The target is a BON domain-containing protein from Pirellulaceae.

Target sequence: MIPNPTIDDICRKIETSVQRVASITELRCTNEDGKFVLHGRASSREEALLAGVAARLVPGVQTISSELKVSRS

Starting nanobody, numbered sequentially along the chain: QVQLQQSGGGLVQAGGSLRLSCAASGRTSSIHSNGWFRQAPGKEREFVGGIIVLNGYTTYADSVRGRFTISRDDAKATVYLQMNSLKPEDTAVYYCATGRVSPSGGRYIFTWIWGQGTQVTVSS

Predicted complex (target, then binder):
């Protein structure tokens, strides 16, 4: 039987997974009304997408919401 | 819309190999990632491995690392799971999945679209 990790533990795993594949400035994972949400800034739309897909690869996370902003100019 | 069709499962002796296939159809250009999961009777579905289409990055659960390999044929929109050195504890229903990205209330929601599942049985 696998222990139920805390929300903070899952958010740490999400942030680690994202940082392995994407460079997101001020990356933060929160849990809002039972849903995990990514915050931060990505350098491109492709990198923001990559971050979201990497977050979804964390075991136990069925859905992830993303508020990443793209800040390339 | 994306539809997934799995194939390649079956019965195999311990030490043997199988290759699972998961072919996507429909709006396949919207596929950003593929995942493989498995579920044994009475257990929770567990992550086996995944691939990110954009950069080809793969990752695997520790229990299968070095034995299973994920690859993808982009022209066919098909992802594969090559399973080598199979053990009885690999017995499970295997599910492929593709990522779905949908807008909702100023956010983008990342979910999974699941294949139908295929049984893999590894006998001793």
């Amino acid at each position: 039987m696998i222990p139920n990790p805390t929300i903070d533990d899952i958010c740490r795993k999400i942030e680690t997974s994202v940082q392995r594949v994407a460079s997101i400035t001020e990356l933060r994972c929160t849990n809002e009304d039972g849903k995990f949400v990514l915050h931060g800034r990505a350098s491109s739309r492709e990198e923001a997408l990559l971050a979201g897909v990497a977050a979804r690869l964390v075991p136990g996370v069925q859905t992830i919401s993303s508020e990443l902003k793209v800040s390339r100019s | 819309q994306v539809q997934l069709q799995q194939s390649g499962g079956g019965l195999v002796q311990a030490g043997g190999s199988l290759r699972l296939s998961c072919a996507a159809s429909g709006r396949t250009s919207s596929i950003h990632s593929n995942g493989w999961f498995r579920q044994a009777p009475g257990k929770e579905r567990e992550f086996v491995g995944g691939i990110i289409v954009l950069n080809g990055y793969t990752t695997y659960a520790d229990s299968v690392r070095g034995r299973f390999t994920i690859s993808r044929d982009d022209a066919k929109a098909t992802v594969y799971l090559q399973m080598n050195s199979l053990k009885p504890e690999d017995t499970a229903v295997y599910y492929c999945a593709t990522g779905r990205v949908s807008p909702s209330g100023g956010r983008y929601i990342f979910t999974w679209i699941w294949g139908q599942g295929t049984q893999v049985t590894v006998s001793s």

Every structure and outcome here is a model's prediction rather than an experimental result.

## Variant 1: I52F

Q: What is the predicted effect of I52F on binding?

A: Strongly negative. In CDR2, Ile52 nestles against the target's Val21, Leu50, Val53, Ala54 and Leu57. With phenylalanine, the model cannot place the binder reliably. The ring is probably too bulky for this hydrophobic patch.

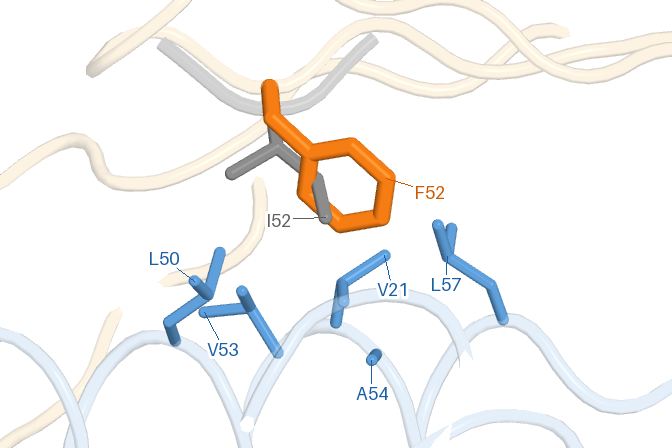
I52F laid onto the earlier pose near target Val21, Leu50, Val53, Ala54 and Leu57, with the old side chain gray, the new one orange and the target's residues blue. Here and below, any dashes link polar atoms that lie close in one sampled model; some don't hold up in repeat predictions, and the text doesn't count them.

## Variant 2: V101A+I109V+T111G

Q: Is V101A+I109V+T111G worth pursuing for binding?

A: No, it is predicted to bind worse. In CDR3, Val101 grazes target Leu49, while Ile109 and Thr111 rest on the target strand at Ser65 and Thr63. Shrinking all three leaves no dependable pose, perhaps through lost packing and a floppier loop.

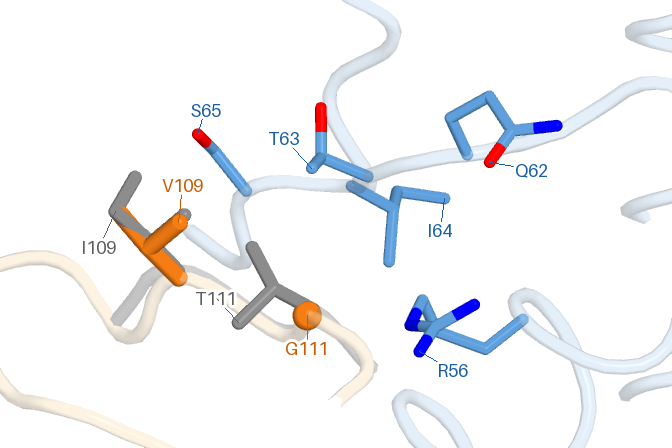
T111G and I109V beside target Thr63, Ile64 and Ser65.

## Variant 3: H32Y+R100V+T111V

Q: What is the net effect of H32Y+R100V+T111V?

A: A loss in predicted binding. His32 in CDR1 lies against target Leu49 and Thr111 against target Thr63, while Arg100 in CDR3 has no consistent partner. The variant's placement is uncertain, so the contacts cannot single out a cause.

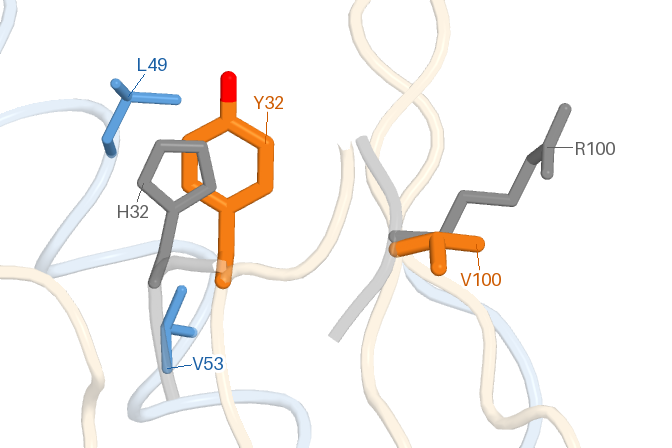
H32Y and R100V with target Leu49 and Val53.

## Variant 4: Y108L

Q: Is Y108L tolerated without loss of affinity?

A: Yes, and predicted affinity even improves. This CDR3 position hydrogen-bonds to target Ser66 backbone to backbone, which leucine does just as tyrosine did. The binder's Arg100 also gains a hydrogen bond from its backbone to target Arg56, so the loop may settle better. This variant becomes the current lead.

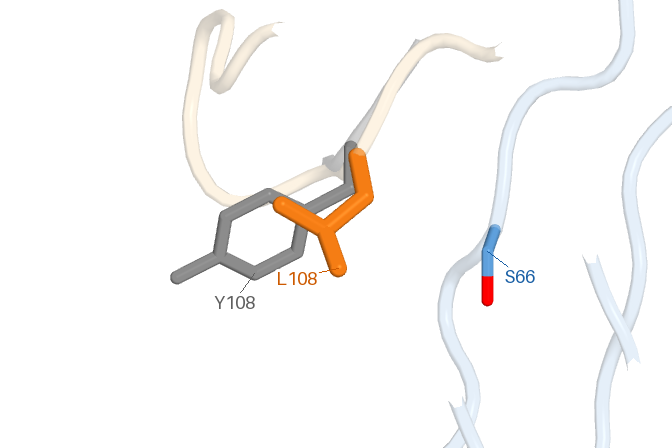
Y108L next to target Ser66.

## Variant 5: R100Y+T111Q+W112G

Q: Is R100Y+T111Q+W112G bad news for binding?

A: Yes, the prediction is far worse. In the current lead, the backbones of Arg100 and Thr111 hydrogen-bond to target Arg56, and Trp112 covers target Arg56 and Leu57. No credible pose remains. Removing the large tryptophan ring is a plausible cause, though that replacement is not tested alone.

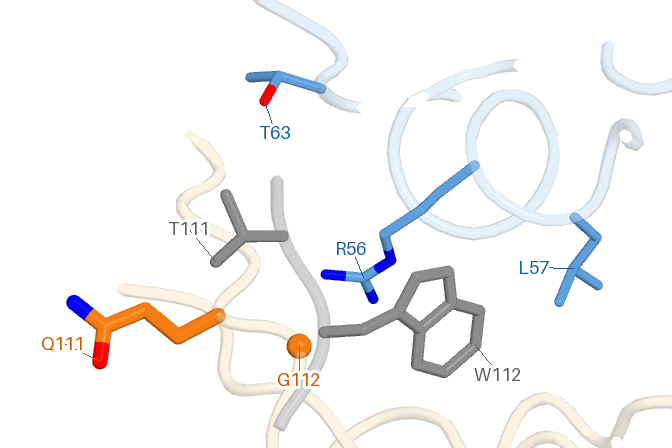
T111Q and W112G laid onto the earlier pose near target Arg56, Leu57 and Thr63.

## Variant 6: H32V+L108Y+F110Y

Q: How does H32V+L108Y+F110Y affect predicted binding?

A: Very negatively, and the pose becomes uncertain. The variant alters the binder's contact with target Leu49 and undoes the helpful Y108L. It also adds a hydroxyl to Phe110, which sits between the target's helix (Leu49, Gly52, Val53, Arg56) and strand (Ile64, Ser66). That site may have no room for a polar tip, but the effects cannot be separated.

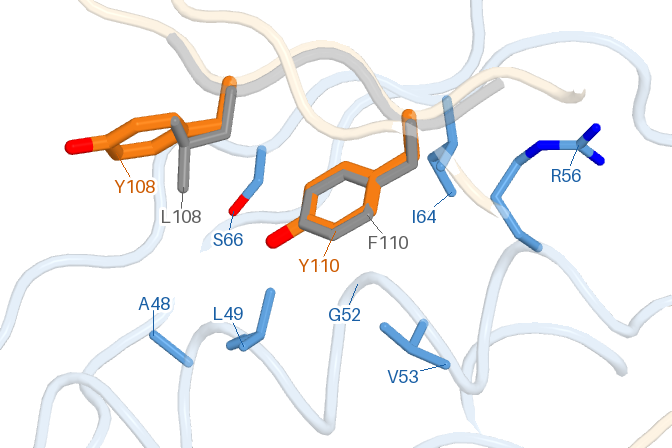
F110Y and L108Y with target Leu49, Gly52, Val53, Arg56, Ile64 and Ser66.

## Variant 7: T111L

Q: Does T111L merit pursuing for binding?

A: No, modelled binding is weaker. Thr111 packs against target Thr63, and its backbone hydrogen-bonds to target Arg56. Leucine loses that bond and only skims target Arg56, Gln62 and Thr63. Compact, beta-branched threonine may better hold the extended backbone shape needed here.

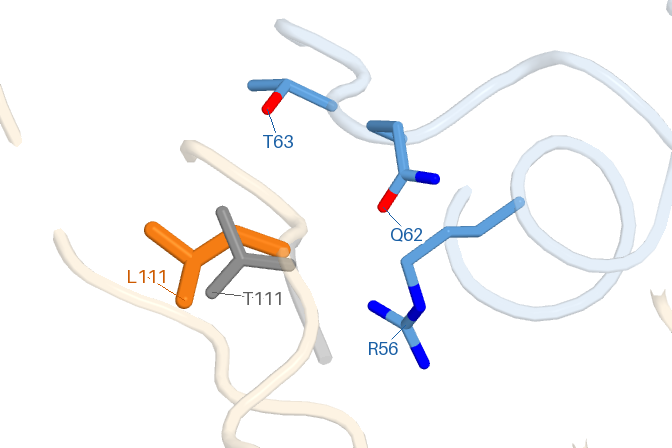
T111L near target Arg56, Gln62 and Thr63.

## Variant 8: I109Y

Q: What net change in binding comes with I109Y?

A: Essentially none is predicted. Tyrosine leans on target Ser65 just as isoleucine does, suggesting that there is room here but little reward for bulk. The current lead keeps Ile109.

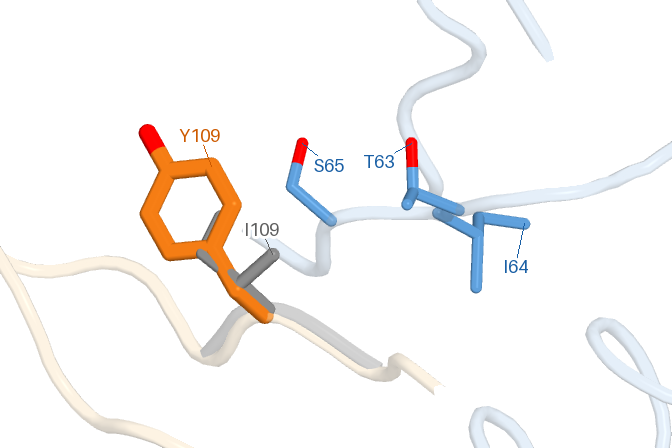
I109Y beside target Thr63, Ile64 and Ser65.

## Variant 9: I109E

Q: Can the binder take I109E without losing affinity?

A: Yes, and computed affinity rises. Glutamate keeps the packing against target Ser65 and adds a hydrogen bond to it, which probably explains the gain. The binder's Arg107 now lies near the like-charged target Lys35, apparently at a bearable cost. I109E joins Y108L in the current lead.

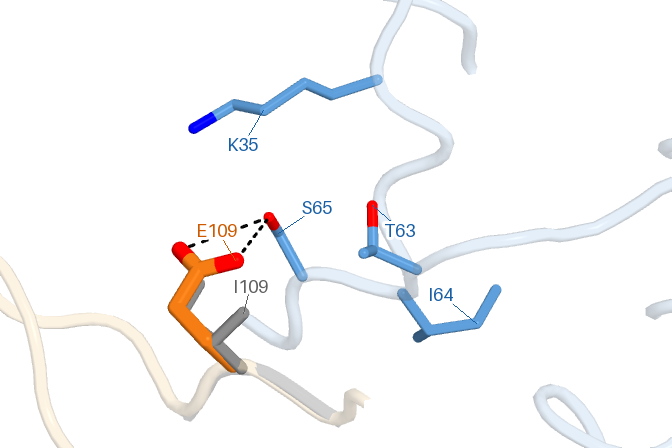
I109E with target Lys35, Thr63, Ile64 and Ser65.

## Variant 10: F110D

Q: Does F110D spell bad news for binding?

A: Yes, predicted binding drops sharply. Phe110 fills the space between the target's helix and strand, and pairs its backbone with target Ile64. With aspartate, no trustworthy pose emerges. A short, charged side chain is likely a poor substitute for the ring in these largely nonpolar surroundings.

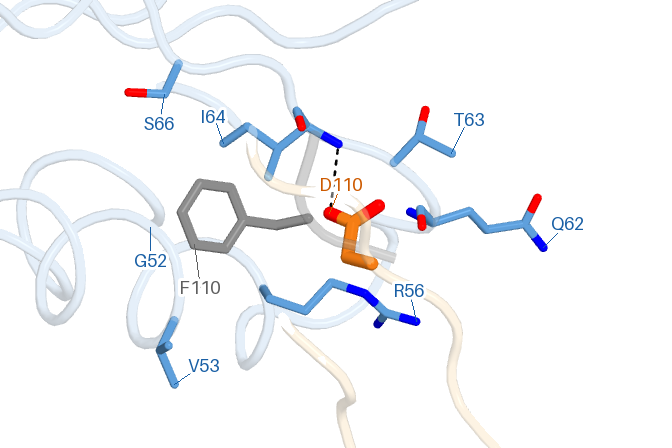
F110D among target Gly52, Val53, Arg56, Ile64 and Ser66.

## Variant 11: H32Q+N34D+G99L

Q: What effect is H32Q+N34D+G99L expected to have on binding?

A: A negative one. Leu99 in CDR3 makes new contacts with target Val53 and Arg56. In CDR1, however, Gln32 only brushes target Leu49 and Val53, and Asp34 loses asparagine's faint contact with target Leu57. The binder's Phe47 and Ile52 also leave target Pro59 and Ala54, respectively, so the added bulk may be shifting the binder.

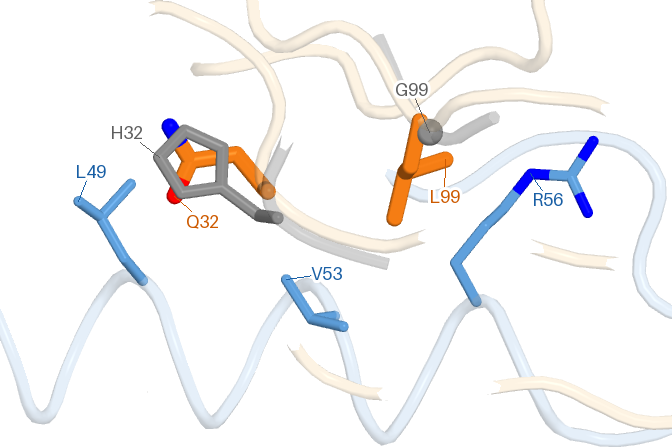
H32Q and G99L near target Leu49, Val53 and Arg56.

## Variant 12: R107L

Q: Is R107L worth taking further?

A: No, it is predicted to bind far worse. Arg107 in CDR3 forms salt bridges with target Glu32 and Glu67 and lies against target Val37 and Ser66. Leucine keeps only packing with Glu67, and the binder's Glu109 and Phe110 lose packing along the target strand. The salt bridges seem to secure this stretch of the loop.

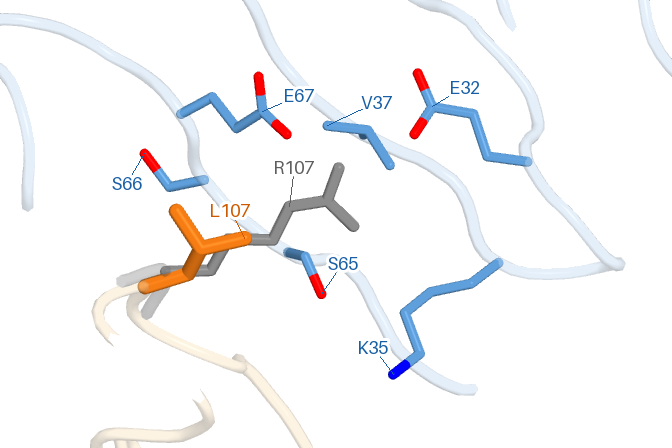
R107L with target Glu32, Lys35, Val37, Ser66 and Glu67.

## Variant 13: H32Q+R100V+S102L

Q: What is the net result of H32Q+R100V+S102L?

A: A large loss in predicted binding. The binder's residue 32 moves from target Leu49 to Val53, and Arg107 slips off target Ser66. CDR3 positions 100 and 102 have no lasting target contact in either this variant or the current lead. These small changes do not explain so large a drop.

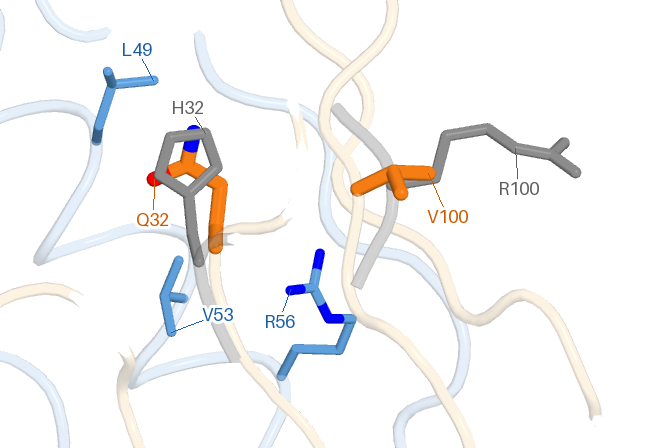
H32Q and R100V with target Leu49, Val53 and Arg56.

## Variant 14: N55D

Q: Is N55D tolerated with affinity intact?

A: No, predicted affinity falls. Asn55 in CDR2 lightly touches target Val21 and Leu50, whereas aspartate has no regular contact. The binder's Tyr57 also leaves target Val21, though Trp112 gains a hydrogen bond to the backbone of target Gln62. A charge may be unwelcome at this spot beside the hydrophobic patch.

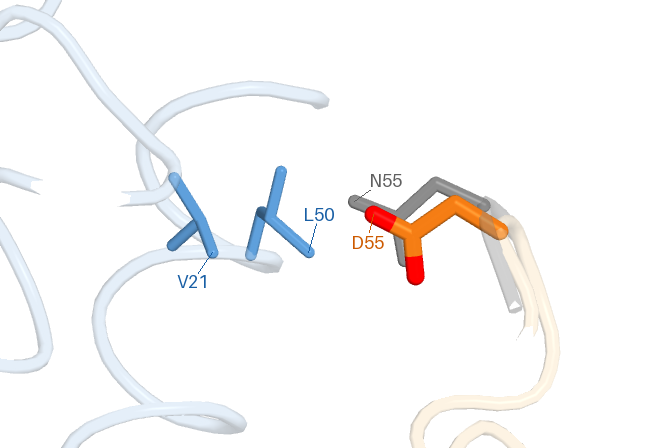
N55D near target Val21 and Leu50.

## Variant 15: R107F

Q: Would R107F be bad news for binding?

A: Yes, modelled binding is much weaker. Phenylalanine still rests on target Ser66 and Glu67, but cannot form arginine's salt bridges with target Glu32 and Glu67. Together with R107L, this suggests that the positive charge matters more than packing, even with target Lys35 nearby.

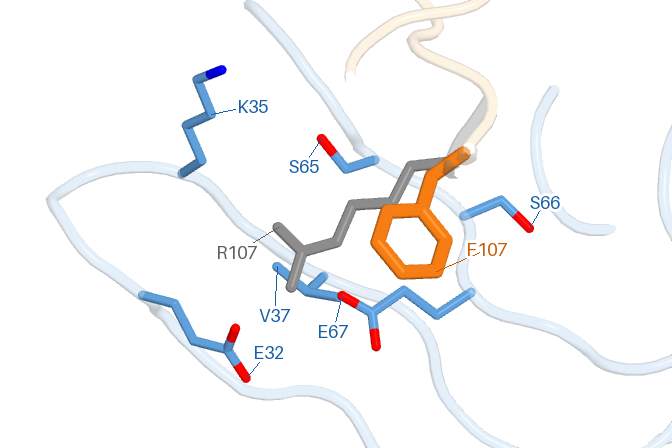
R107F with target Glu32, Lys35, Val37, Ser66 and Glu67.

## Variant 16: H32Q+L54I+Y57E

Q: What is the predicted effect of H32Q+L54I+Y57E on binding?

A: Positive. Gln32 trades target Leu49 for Val53. In CDR2, Ile54 grazes target Leu50 where leucine had no steady contact, and Glu57 swaps tyrosine's packing on target Val21 for light contact with Arg20 and Val21.

Elsewhere, the binder's Thr59 moves from target Leu57 to Pro59, its framework Phe37 reaches target Gln62, and Trp112 hydrogen-bonds to that glutamine's backbone. The binder may be seating itself better, but no single replacement can take the credit. All three enter the current lead.

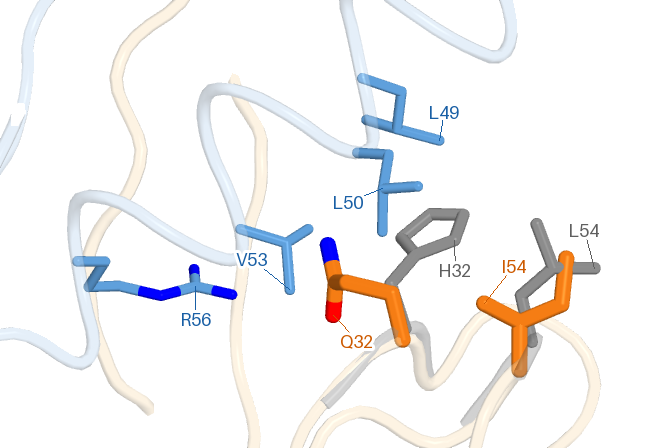
H32Q and L54I near target Leu49, Leu50, Val53 and Arg56.

## The final design

The best design overall carries H32Q+L54I+Y57E+Y108L+I109E. It is predicted to bind far better than the starting nanobody, with a confidently modelled interface.

Final sequence: QVQLQQSGGGLVQAGGSLRLSCAASGRTSSIQSNGWFRQAPGKEREFVGGIIVINGETTYADSVRGRFTISRDDAKATVYLQMNSLKPEDTAVYYCATGRVSPSGGRLEFTWIWGQGTQVTVSS

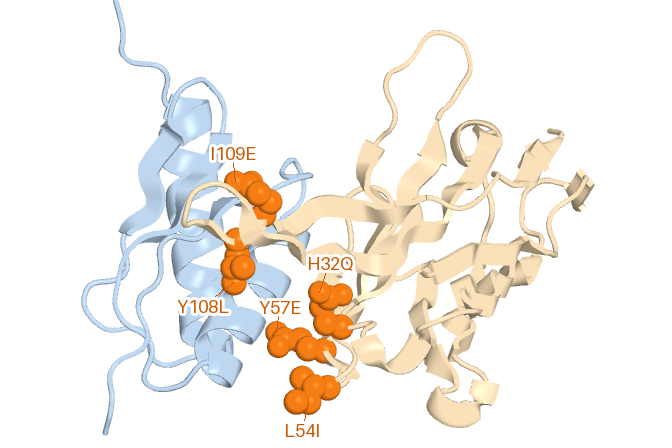
The final complex, with the target pale blue, the binder pale orange and the side chains that differ from the start as orange spheres.

## What this target wants

The predictions favor a CDR3 that runs along the target's strand, with binder positions 108 and 110 pairing backbones with target Ile64 and Ser66. On the binder, they favor arginine at 107 for the two target glutamates, leucine over tyrosine at 108, and glutamate at 109 to hydrogen-bond with target Ser65. Phe110 fills the gap between helix and strand, Thr111 rests on target Thr63, and Trp112 covers target Arg56 and Leu57. The binder's Ile52 and framework Phe47 add hydrophobic contact around target Leu57.

They disfavor phenylalanine at binder position 52, aspartate at 55 or 110, leucine at 111, and a hydrophobic substitute for Arg107. Gln32, Ile54 and Glu57 are supported only as a set, since H32Q also appears in two variants predicted to bind worse.